# Nanobody substitutions against a phasin domain-containing protein

Target, a phasin domain-containing protein: MSLTNNWDGFLEAVRDGVVVLAKNTVNDAVSQAQNDAQAFIAKTETRLKRWGDALADGVIDLDDFEFLVGGQRDLAQLHALKAIGLAKAQLERFRQGLISLIVTSASEAVGL

Starting nanobody (numbered sequentially, like the target): EVQLVESGGGLVQAGGSLRLSCVASGISLSSNIGAWYRQPPGNERDWVATILGTLIDYADSVKGRFTVSRDNAKNTLYLQMNSLEPEDTATYYCWDKKHKIWGQGTLVTVSS

This is the structural model for those sequences.
Amino acid sequence: MSLTNNWDGFLEAVRDGVVVLAKNTVNDAVSQAQNDAQAFIAKTETRLKRWGDALADGVIDLDDFEFLVGGQRDLAQLHALKAIGLAKAQLERFRQGLISLIVTSASEAVGL
Amino acid sequence: EVQLVESGGGLVQAGGSLRLSCVASGISLSSNIGAWYRQPPGNERDWVATILGTLIDYADSVKGRFTVSRDNAKNTLYLQMNSLEPEDTATYYCWDKKHKIWGQGTLVTVSS
Repeated sequence: MSLTNNWDGFLEAVRDGVVVLAKNTVNDAVSQAQNDAQAFIAKTETRLKRWGDALADGVIDLDDFEFLVGGQRDLAQLHALKAIGLAKAQLERFRQGLISLIVTSASEAVGL
Repeated sequence: EVQLVESGGGLVQAGGSLRLSCVASGISLSSNIGAWYRQPPGNERDWVATILGTLIDYADSVKGRFTVSRDNAKNTLYLQMNSLEPEDTATYYCWDKKHKIWGQGTLVTVSS
């Protein structure tokens, strides 16, 4: 199944995973973490759909997808999490975890 | 030895054009993810564009102005930059995912 055709399943998987990620990295700031994850996904939606569809079609493998998504890390500005005064190290752990979660969630959404 | 060498940078007026080249030696670019990044003075490297076969993506800030291409016979990745703006001033790097190597970079300076 393409990522574009299961976009809602992908978004649900990310939302669910952000709950756990927020607990483990940003002091359980779930509301702020969800806002920042949604903002990142919105900024990257066209690219994620295109790369995820290529993943689903076997044009790229999961390692390639991870590299492409990781290249977008600067778009994870994390404004909501920054506003509550979290340490830089916590923000970086969340950013890296978010990229990994997106990769895992996309893999699940396309049936890998 | 495996190497990427960028060239084609220089000083150009706003609105101008430049074509950057990234010549690979010791590796083949034909079946690999190629990427262009740029590092503005005093800043971190930002993603510019990726190419894998016919799958091509650009950062929003350069879309419509920059074009990436590859010439397999010359083992060269290109970045055509049109309608250059002062904020495009940066050292431009090509990157090869398979071997995880960067070139030395080529400086582009856009004057107002």

All structures and outcomes are computed rather than measured, with the effect of each change inferred from the predicted interface.

## Candidate 1

In the binder, Ile56 to Arg and Asp57 to Asn in CDR2, with Lys97 to Phe in CDR3, are predicted to weaken binding. Neither this candidate nor the starting design docks reliably, so contacts cannot explain the difference. The starting design remains the current lead.

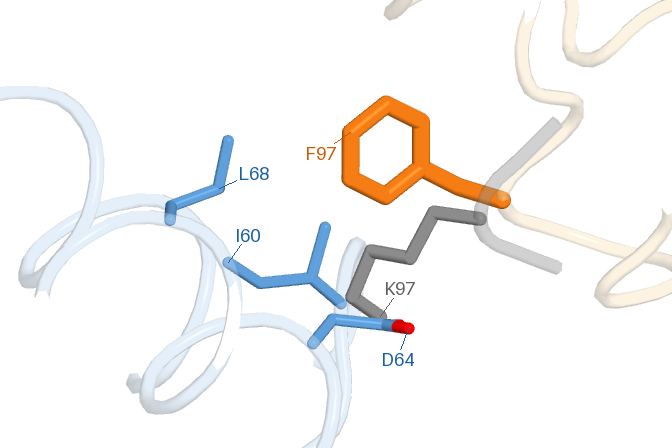
Lys97 to Phe with target Ile60, Asp64 and Leu68, the old binder superposed on the new pose (old side chain gray, new orange, target blue). Each close-up shows one of several predicted models, with close polar atoms joined by dashes; the discussion ignores those that don't recur across predictions.

## Candidate 2

With Ile56 to Phe, Asp57 to Phe and Tyr58 to Arg, all in CDR2, the binder scores below the starting design. Its placement is still uncertain, leaving no contacts to interpret, and the substitutions are dropped.

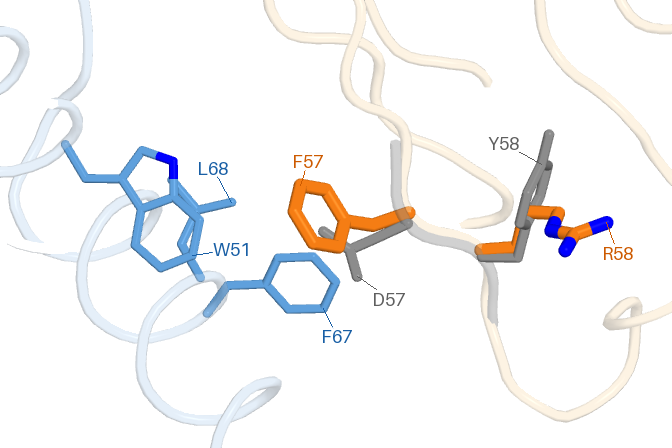
Asp57 to Phe and Tyr58 to Arg with target Trp51, Phe67 and Leu68, the old binder superposed on the new pose.

## Candidate 3

Ile33 to Leu in CDR1, Leu55 to Trp in CDR2 and Trp95 to Ile in CDR3 are together predicted to boost binding greatly. A defined pose emerges. Trp55 lies against target Trp51, Ala54, Val59, Ile60 and Leu68, a hydrophobic patch plausibly suited to its broad indole ring. Ile95 meets target Phe67, and Leu33 grazes target Asp64. The individual contributions cannot be separated, and all three pass into the current lead.

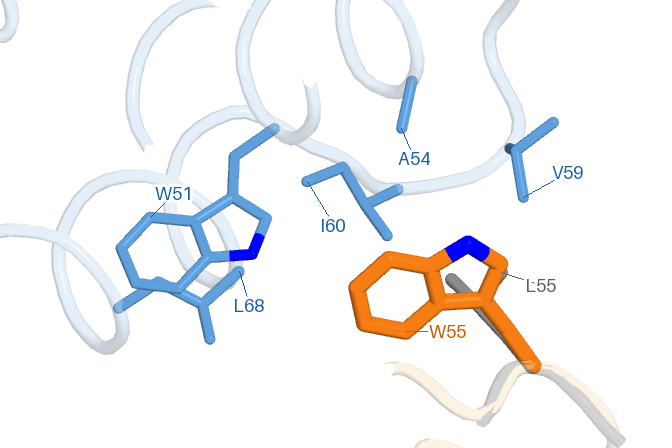
Leu55 to Trp with target Trp51, Ala54, Val59, Ile60 and Leu68, the old binder superposed on the new pose.

## Candidate 4

The predicted effect of Ile95 to Trp and Lys97 to Asn is strongly negative. Asn97 trades the lysine's salt bridge with target Asp64 for hydrogen bonds to target Asp63 and Asp64, and binder Leu52 loses contact with Asp64. Trp95 still touches target Phe67, though its bulk may fit less well. Neither substitution is kept.

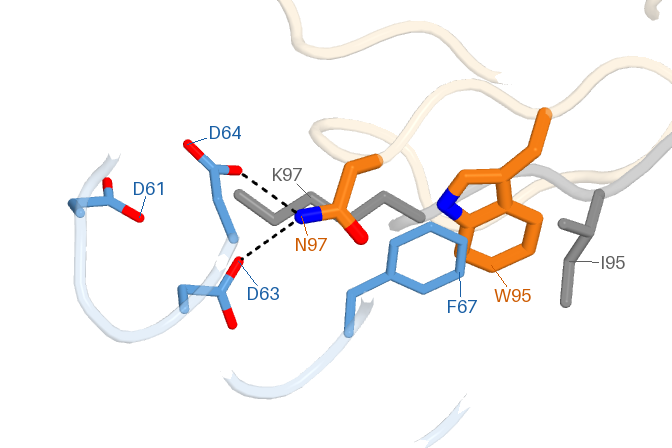
Lys97 to Asn and Ile95 to Trp with target Asp61, Asp63, Asp64 and Phe67.

## Candidate 5

Leu52 to Lys in CDR2, paired with Lys97 to Asn, comes out ahead in the prediction and becomes the current lead. Where leucine merely rested against target Asp64, Lys52 forms a salt bridge and also contacts target Ile60. Asn97 again hydrogen-bonds to target Asp63 and Asp64, and binder Leu33 settles against target Asp64 and Leu68. Lys52 may take over the charge pairing that position 97 gives up. Since Asn97 appears in both candidates, the previous loss probably reflects Trp95 or the lack of this replacement charge.

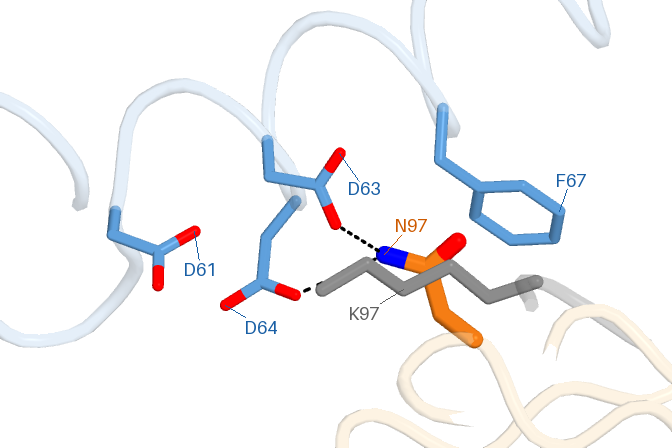
Lys97 to Asn with target Asp61, Asp63, Asp64 and Phe67.

## Candidate 6

Thr50 to Ser in CDR2 and Ile95 to Gly are predicted to diminish binding. Without threonine's methyl group, Ser50 only brushes target Leu68, and Gly95 has no side chain to cover target Phe67. The lost nonpolar contact appears to outweigh salt bridges gained with target Arg47 and Arg50. The current lead stands.

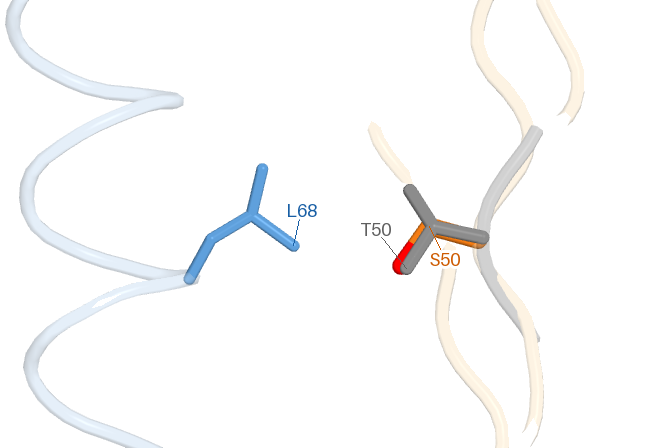
Thr50 to Ser with target Leu68.

## Candidate 7

Ser31 to Gly and Asn32 to Ser in CDR1, with Thr54 to Asp in CDR2, are predicted to strengthen binding, and all are carried forward. None of these positions contacts the target consistently before or after, so any explanation is indirect. In the binder's framework, Asp46 gains a salt bridge with target Arg73, and Glu44 no longer sits near the like charge of target Asp74. A small shift in pose may be responsible.

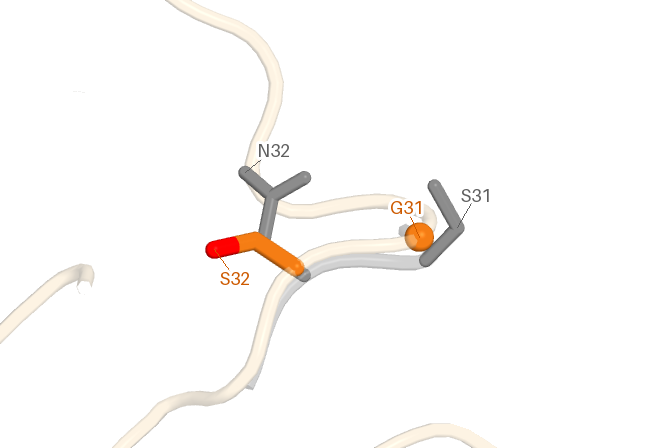
Ser31 to Gly and Asn32 to Ser, with no target residue near enough to be drawn.

## Candidate 8

The combination of Leu33 to Thr, Tyr58 to Thr and Asn97 to Ala scores far below the current lead and is discarded. Thr33 gains a hydrogen bond to target Asp64 but loses leucine's contact with target Phe67 and Leu68. Ala97 cannot hydrogen-bond to target Asp63 and Asp64 as asparagine did, while position 58 stays marginal. Binder Ala35 and Tyr37 also leave Phe67, suggesting poorer burial of that ring.

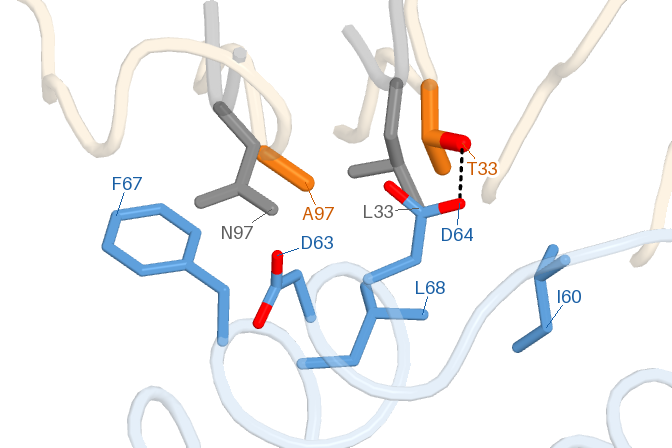
Leu33 to Thr and Asn97 to Ala with target Ile60, Asp63, Asp64, Phe67 and Leu68.

## Candidate 9

Trp55 to Leu, Asp57 to Arg and Ala59 to Val, all in CDR2, are predicted to weaken binding sharply. The binder no longer has a reliable pose. In the current lead, which is retained, Trp55 covers the hydrophobic patch and Asp57 forms a salt bridge with target Arg50 and a hydrogen bond with target Trp51. Leucine offers less surface and arginine would repel Arg50, so either could contribute.

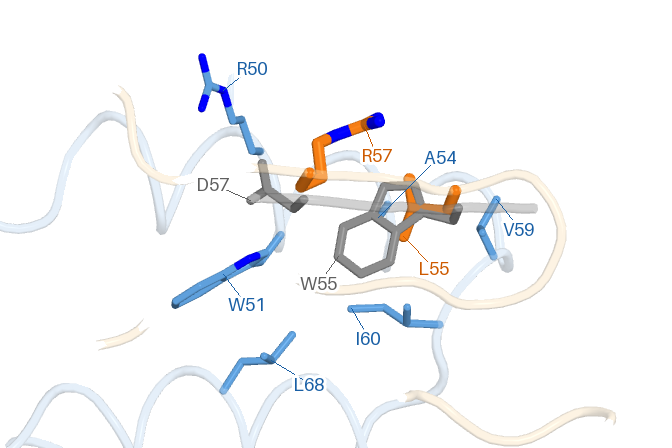
Trp55 to Leu and Asp57 to Arg with target Arg50, Trp51, Ala54, Val59, Ile60 and Leu68.

## Candidate 10

With Leu33 to Tyr, Asp57 to Arg and, in CDR3, Lys100 to Arg, the binder comes out far behind in the prediction. Docking again becomes uncertain. Charge reversal opposite target Arg50 is a shared suspect, and tyrosine may crowd the space Leu33 fills beside target Phe67 and Leu68. Arg100 preserves the charge that paired Lys100 with target Asp63. None is adopted.

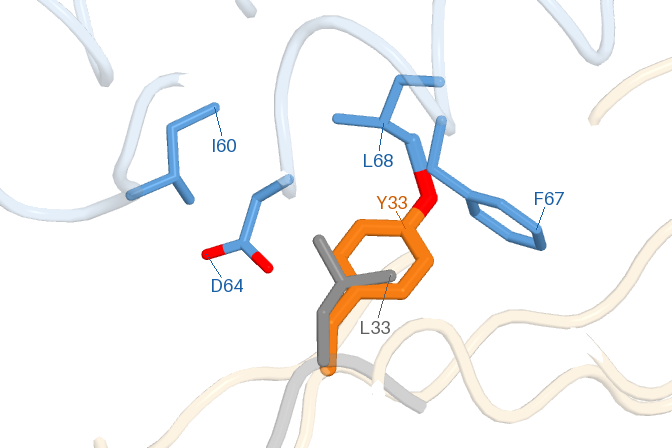
Leu33 to Tyr with target Ile60, Asp64, Phe67 and Leu68.

## Candidate 11

For Asn97 to Met and Lys100 to Tyr, the predicted effect is heavily negative, and the current lead is unchanged. Met97 still touches target Phe67 but loses the hydrogen bonds to target Asp63 and Asp64. Tyr100 only skims Asp63, where lysine made a salt bridge. These carboxylates appear to need polar or positive partners.

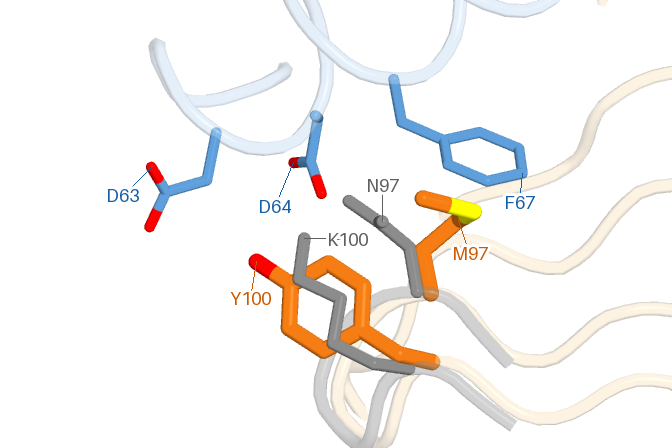
Asn97 to Met and Lys100 to Tyr with target Asp63, Asp64 and Phe67.

## Candidate 12

Ser32 to Gln and Trp55 to Phe are predicted to diminish binding markedly and are not kept. Position 32 still makes no lasting contact. Phe55 reaches target Trp51, Ala54, Val59 and Ile60, as tryptophan did, but its smaller ring may cover them less fully. Binder Asp46 also loses target Arg73, and binder Glu44 returns to the like-charged target Asp74.

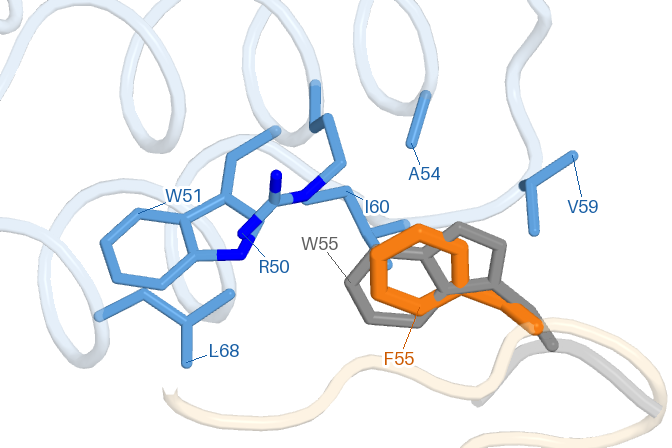
Trp55 to Phe with target Arg50, Trp51, Ala54, Val59, Ile60 and Leu68.

## Candidate 13

A binder carrying Leu33 to Ile, Lys52 to Val and Asp57 to Phe scores far below the current lead and is set aside. No dependable pose remains. Valine and phenylalanine cannot form the salt bridges that Lys52 made with target Asp64 and Asp57 made with target Arg50, which may explain the loss.

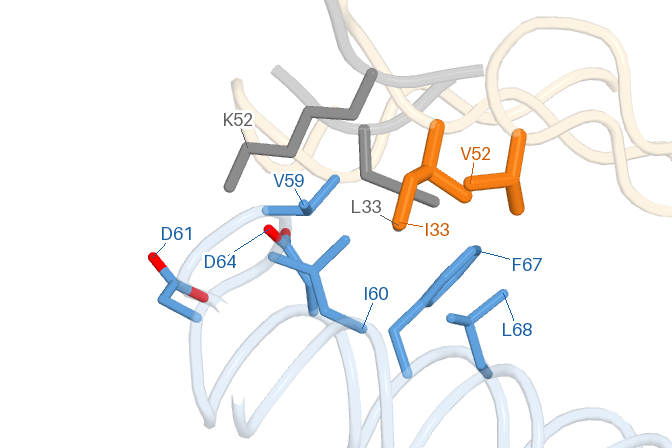
Leu33 to Ile and Lys52 to Val with target Val59, Ile60, Asp61, Asp64, Phe67 and Leu68.

## Candidate 14

Binding is predicted to weaken greatly with Asp57 to Asn and Ala59 to Leu. Asn57 keeps the hydrogen bond to target Trp51 but, being neutral, loses the salt bridge to target Arg50. Leu59, like alanine, hardly reaches target Arg47. The charge at position 57 probably matters, although binder Asp46 also parts from target Arg73. The current lead stays.

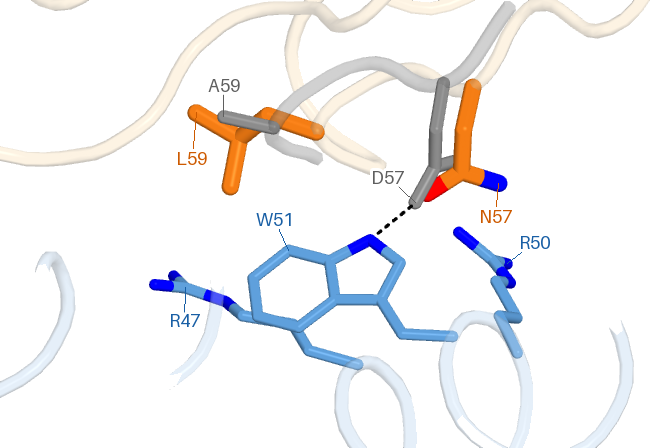
Asp57 to Asn and Ala59 to Leu with target Arg47, Arg50 and Trp51.

## Candidate 15

Trp55 to Phe with Ile95 to Trp comes out far behind in the prediction and is dropped. Both positions keep their target partners, but binder Ala35 loses target Phe67 and binder Tyr37 loses target Gly71. The bulky Trp95 may push this helix away, while Phe55 again offers a smaller ring.

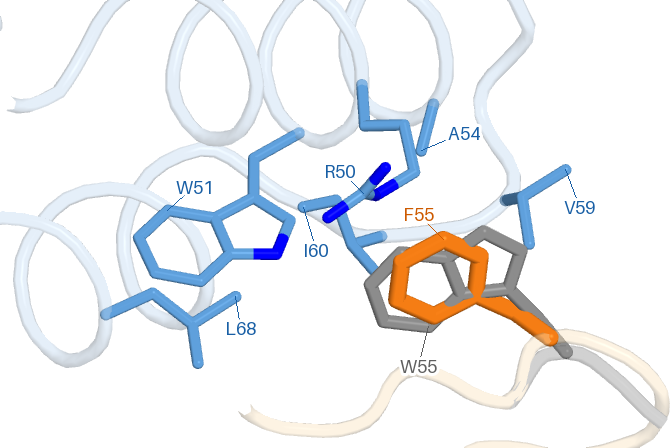
Trp55 to Phe with target Arg50, Trp51, Ala54, Val59, Ile60 and Leu68.

## Candidate 16

Ala35 to Phe in CDR1 and Asp57 to Glu have a large negative predicted effect. Phe35 adds target Leu68 to alanine's contact with target Phe67, but binder Leu33 loses Phe67, perhaps through crowding. The longer Glu57 preserves the salt bridge to target Arg50 but not the hydrogen bond to target Trp51. Neither is retained.

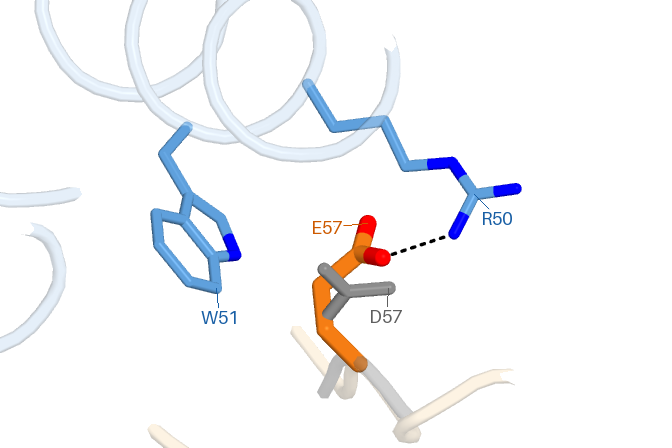
Asp57 to Glu with target Arg50 and Trp51.

## Candidate 17

Trp55 to Arg and Asp57 to Glu are predicted to diminish binding substantially, leaving the current lead in place. Arg55 touches target Ala54 and Val59 but loses target Trp51 and Ile60, consistent with a charged side chain suiting this nonpolar patch poorly. Glu57 again pairs with target Arg50 without hydrogen-bonding to Trp51.

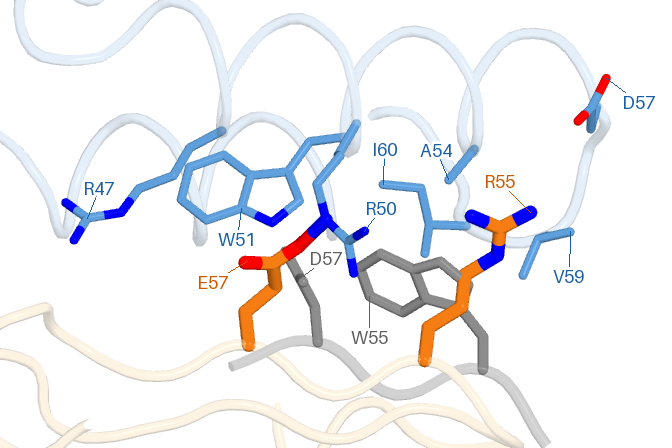
Trp55 to Arg and Asp57 to Glu with target Arg47, Arg50, Trp51, Ala54, Val59 and Ile60.

## Candidate 18

Leu33 to Ile, Lys52 to Arg and Ile95 to Leu together score far below the current lead and are not adopted. All three keep their target partners, so their own contacts do not explain the drop. Altered shapes may shift the fit, since binder Asp46 loses target Arg73 and binder Asn97 now hydrogen-bonds to the backbone of target Asp63 instead of its side chain.

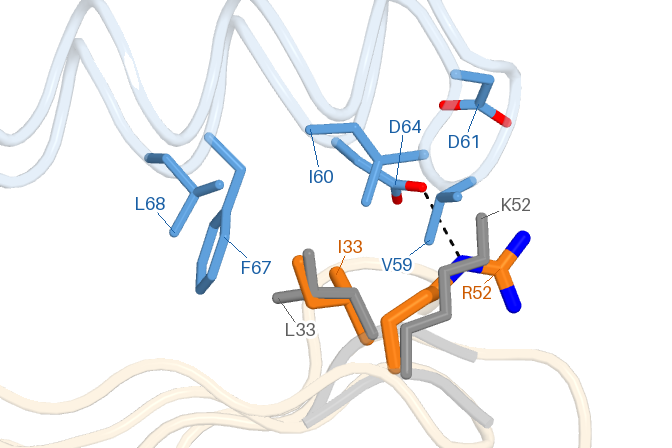
Lys52 to Arg and Leu33 to Ile with target Val59, Ile60, Asp61, Asp64, Phe67 and Leu68.

## Final design and target preferences

Candidate 7 is the best overall. It combines the substitutions of candidates 3, 5 and 7, has a confidently modelled interface, and is predicted to bind far better than the starting design.

Final sequence: EVQLVESGGGLVQAGGSLRLSCVASGISLSGSLGAWYRQPPGNERDWVATIKGDWIDYADSVKGRFTVSRDNAKNTLYLQMNSLEPEDTATYYCIDNKHKIWGQGTLVTVSS

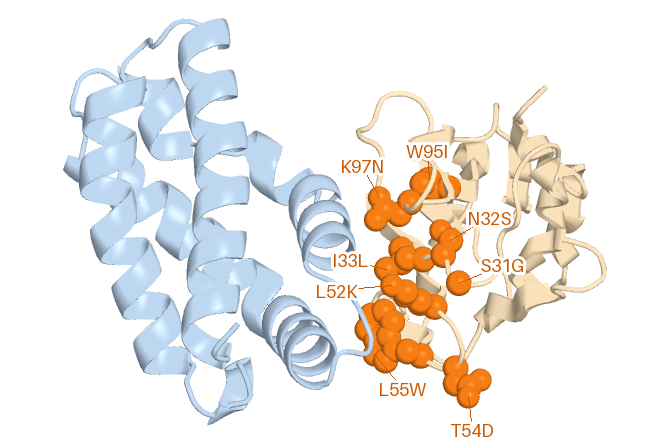
The final complex, with the target pale blue, the binder pale orange and side chains that differ from the start as orange spheres.

Because substitutions were made in groups, preferences at single positions are inferences. The predictions favor tryptophan at binder position 55, over target Trp51, Ala54, Val59 and Ile60. Around target Phe67 and Leu68, they favor closely fitting nonpolar contacts from binder Leu33, Ala35, Thr50 and Ile95, supported by framework Tyr37.

They also favor complementary polar groups around this core. Binder Lys52 pairs with target Asp64, binder Lys100 pairs with target Asp63, and binder Asn97 hydrogen-bonds to both. Binder Asp57 engages target Arg50 and Trp51 together, and binder Asp46 pairs with target Arg73.

The predictions disfavor smaller or charged residues at binder position 55, aromatic bulk at 33, 35 or 95, and trimming 50 and 95. They likewise disfavor removing the polar groups at 97 and 100, or changing the charge or length of binder Asp57. Even conservative replacements that preserve contacts can carry a large predicted cost.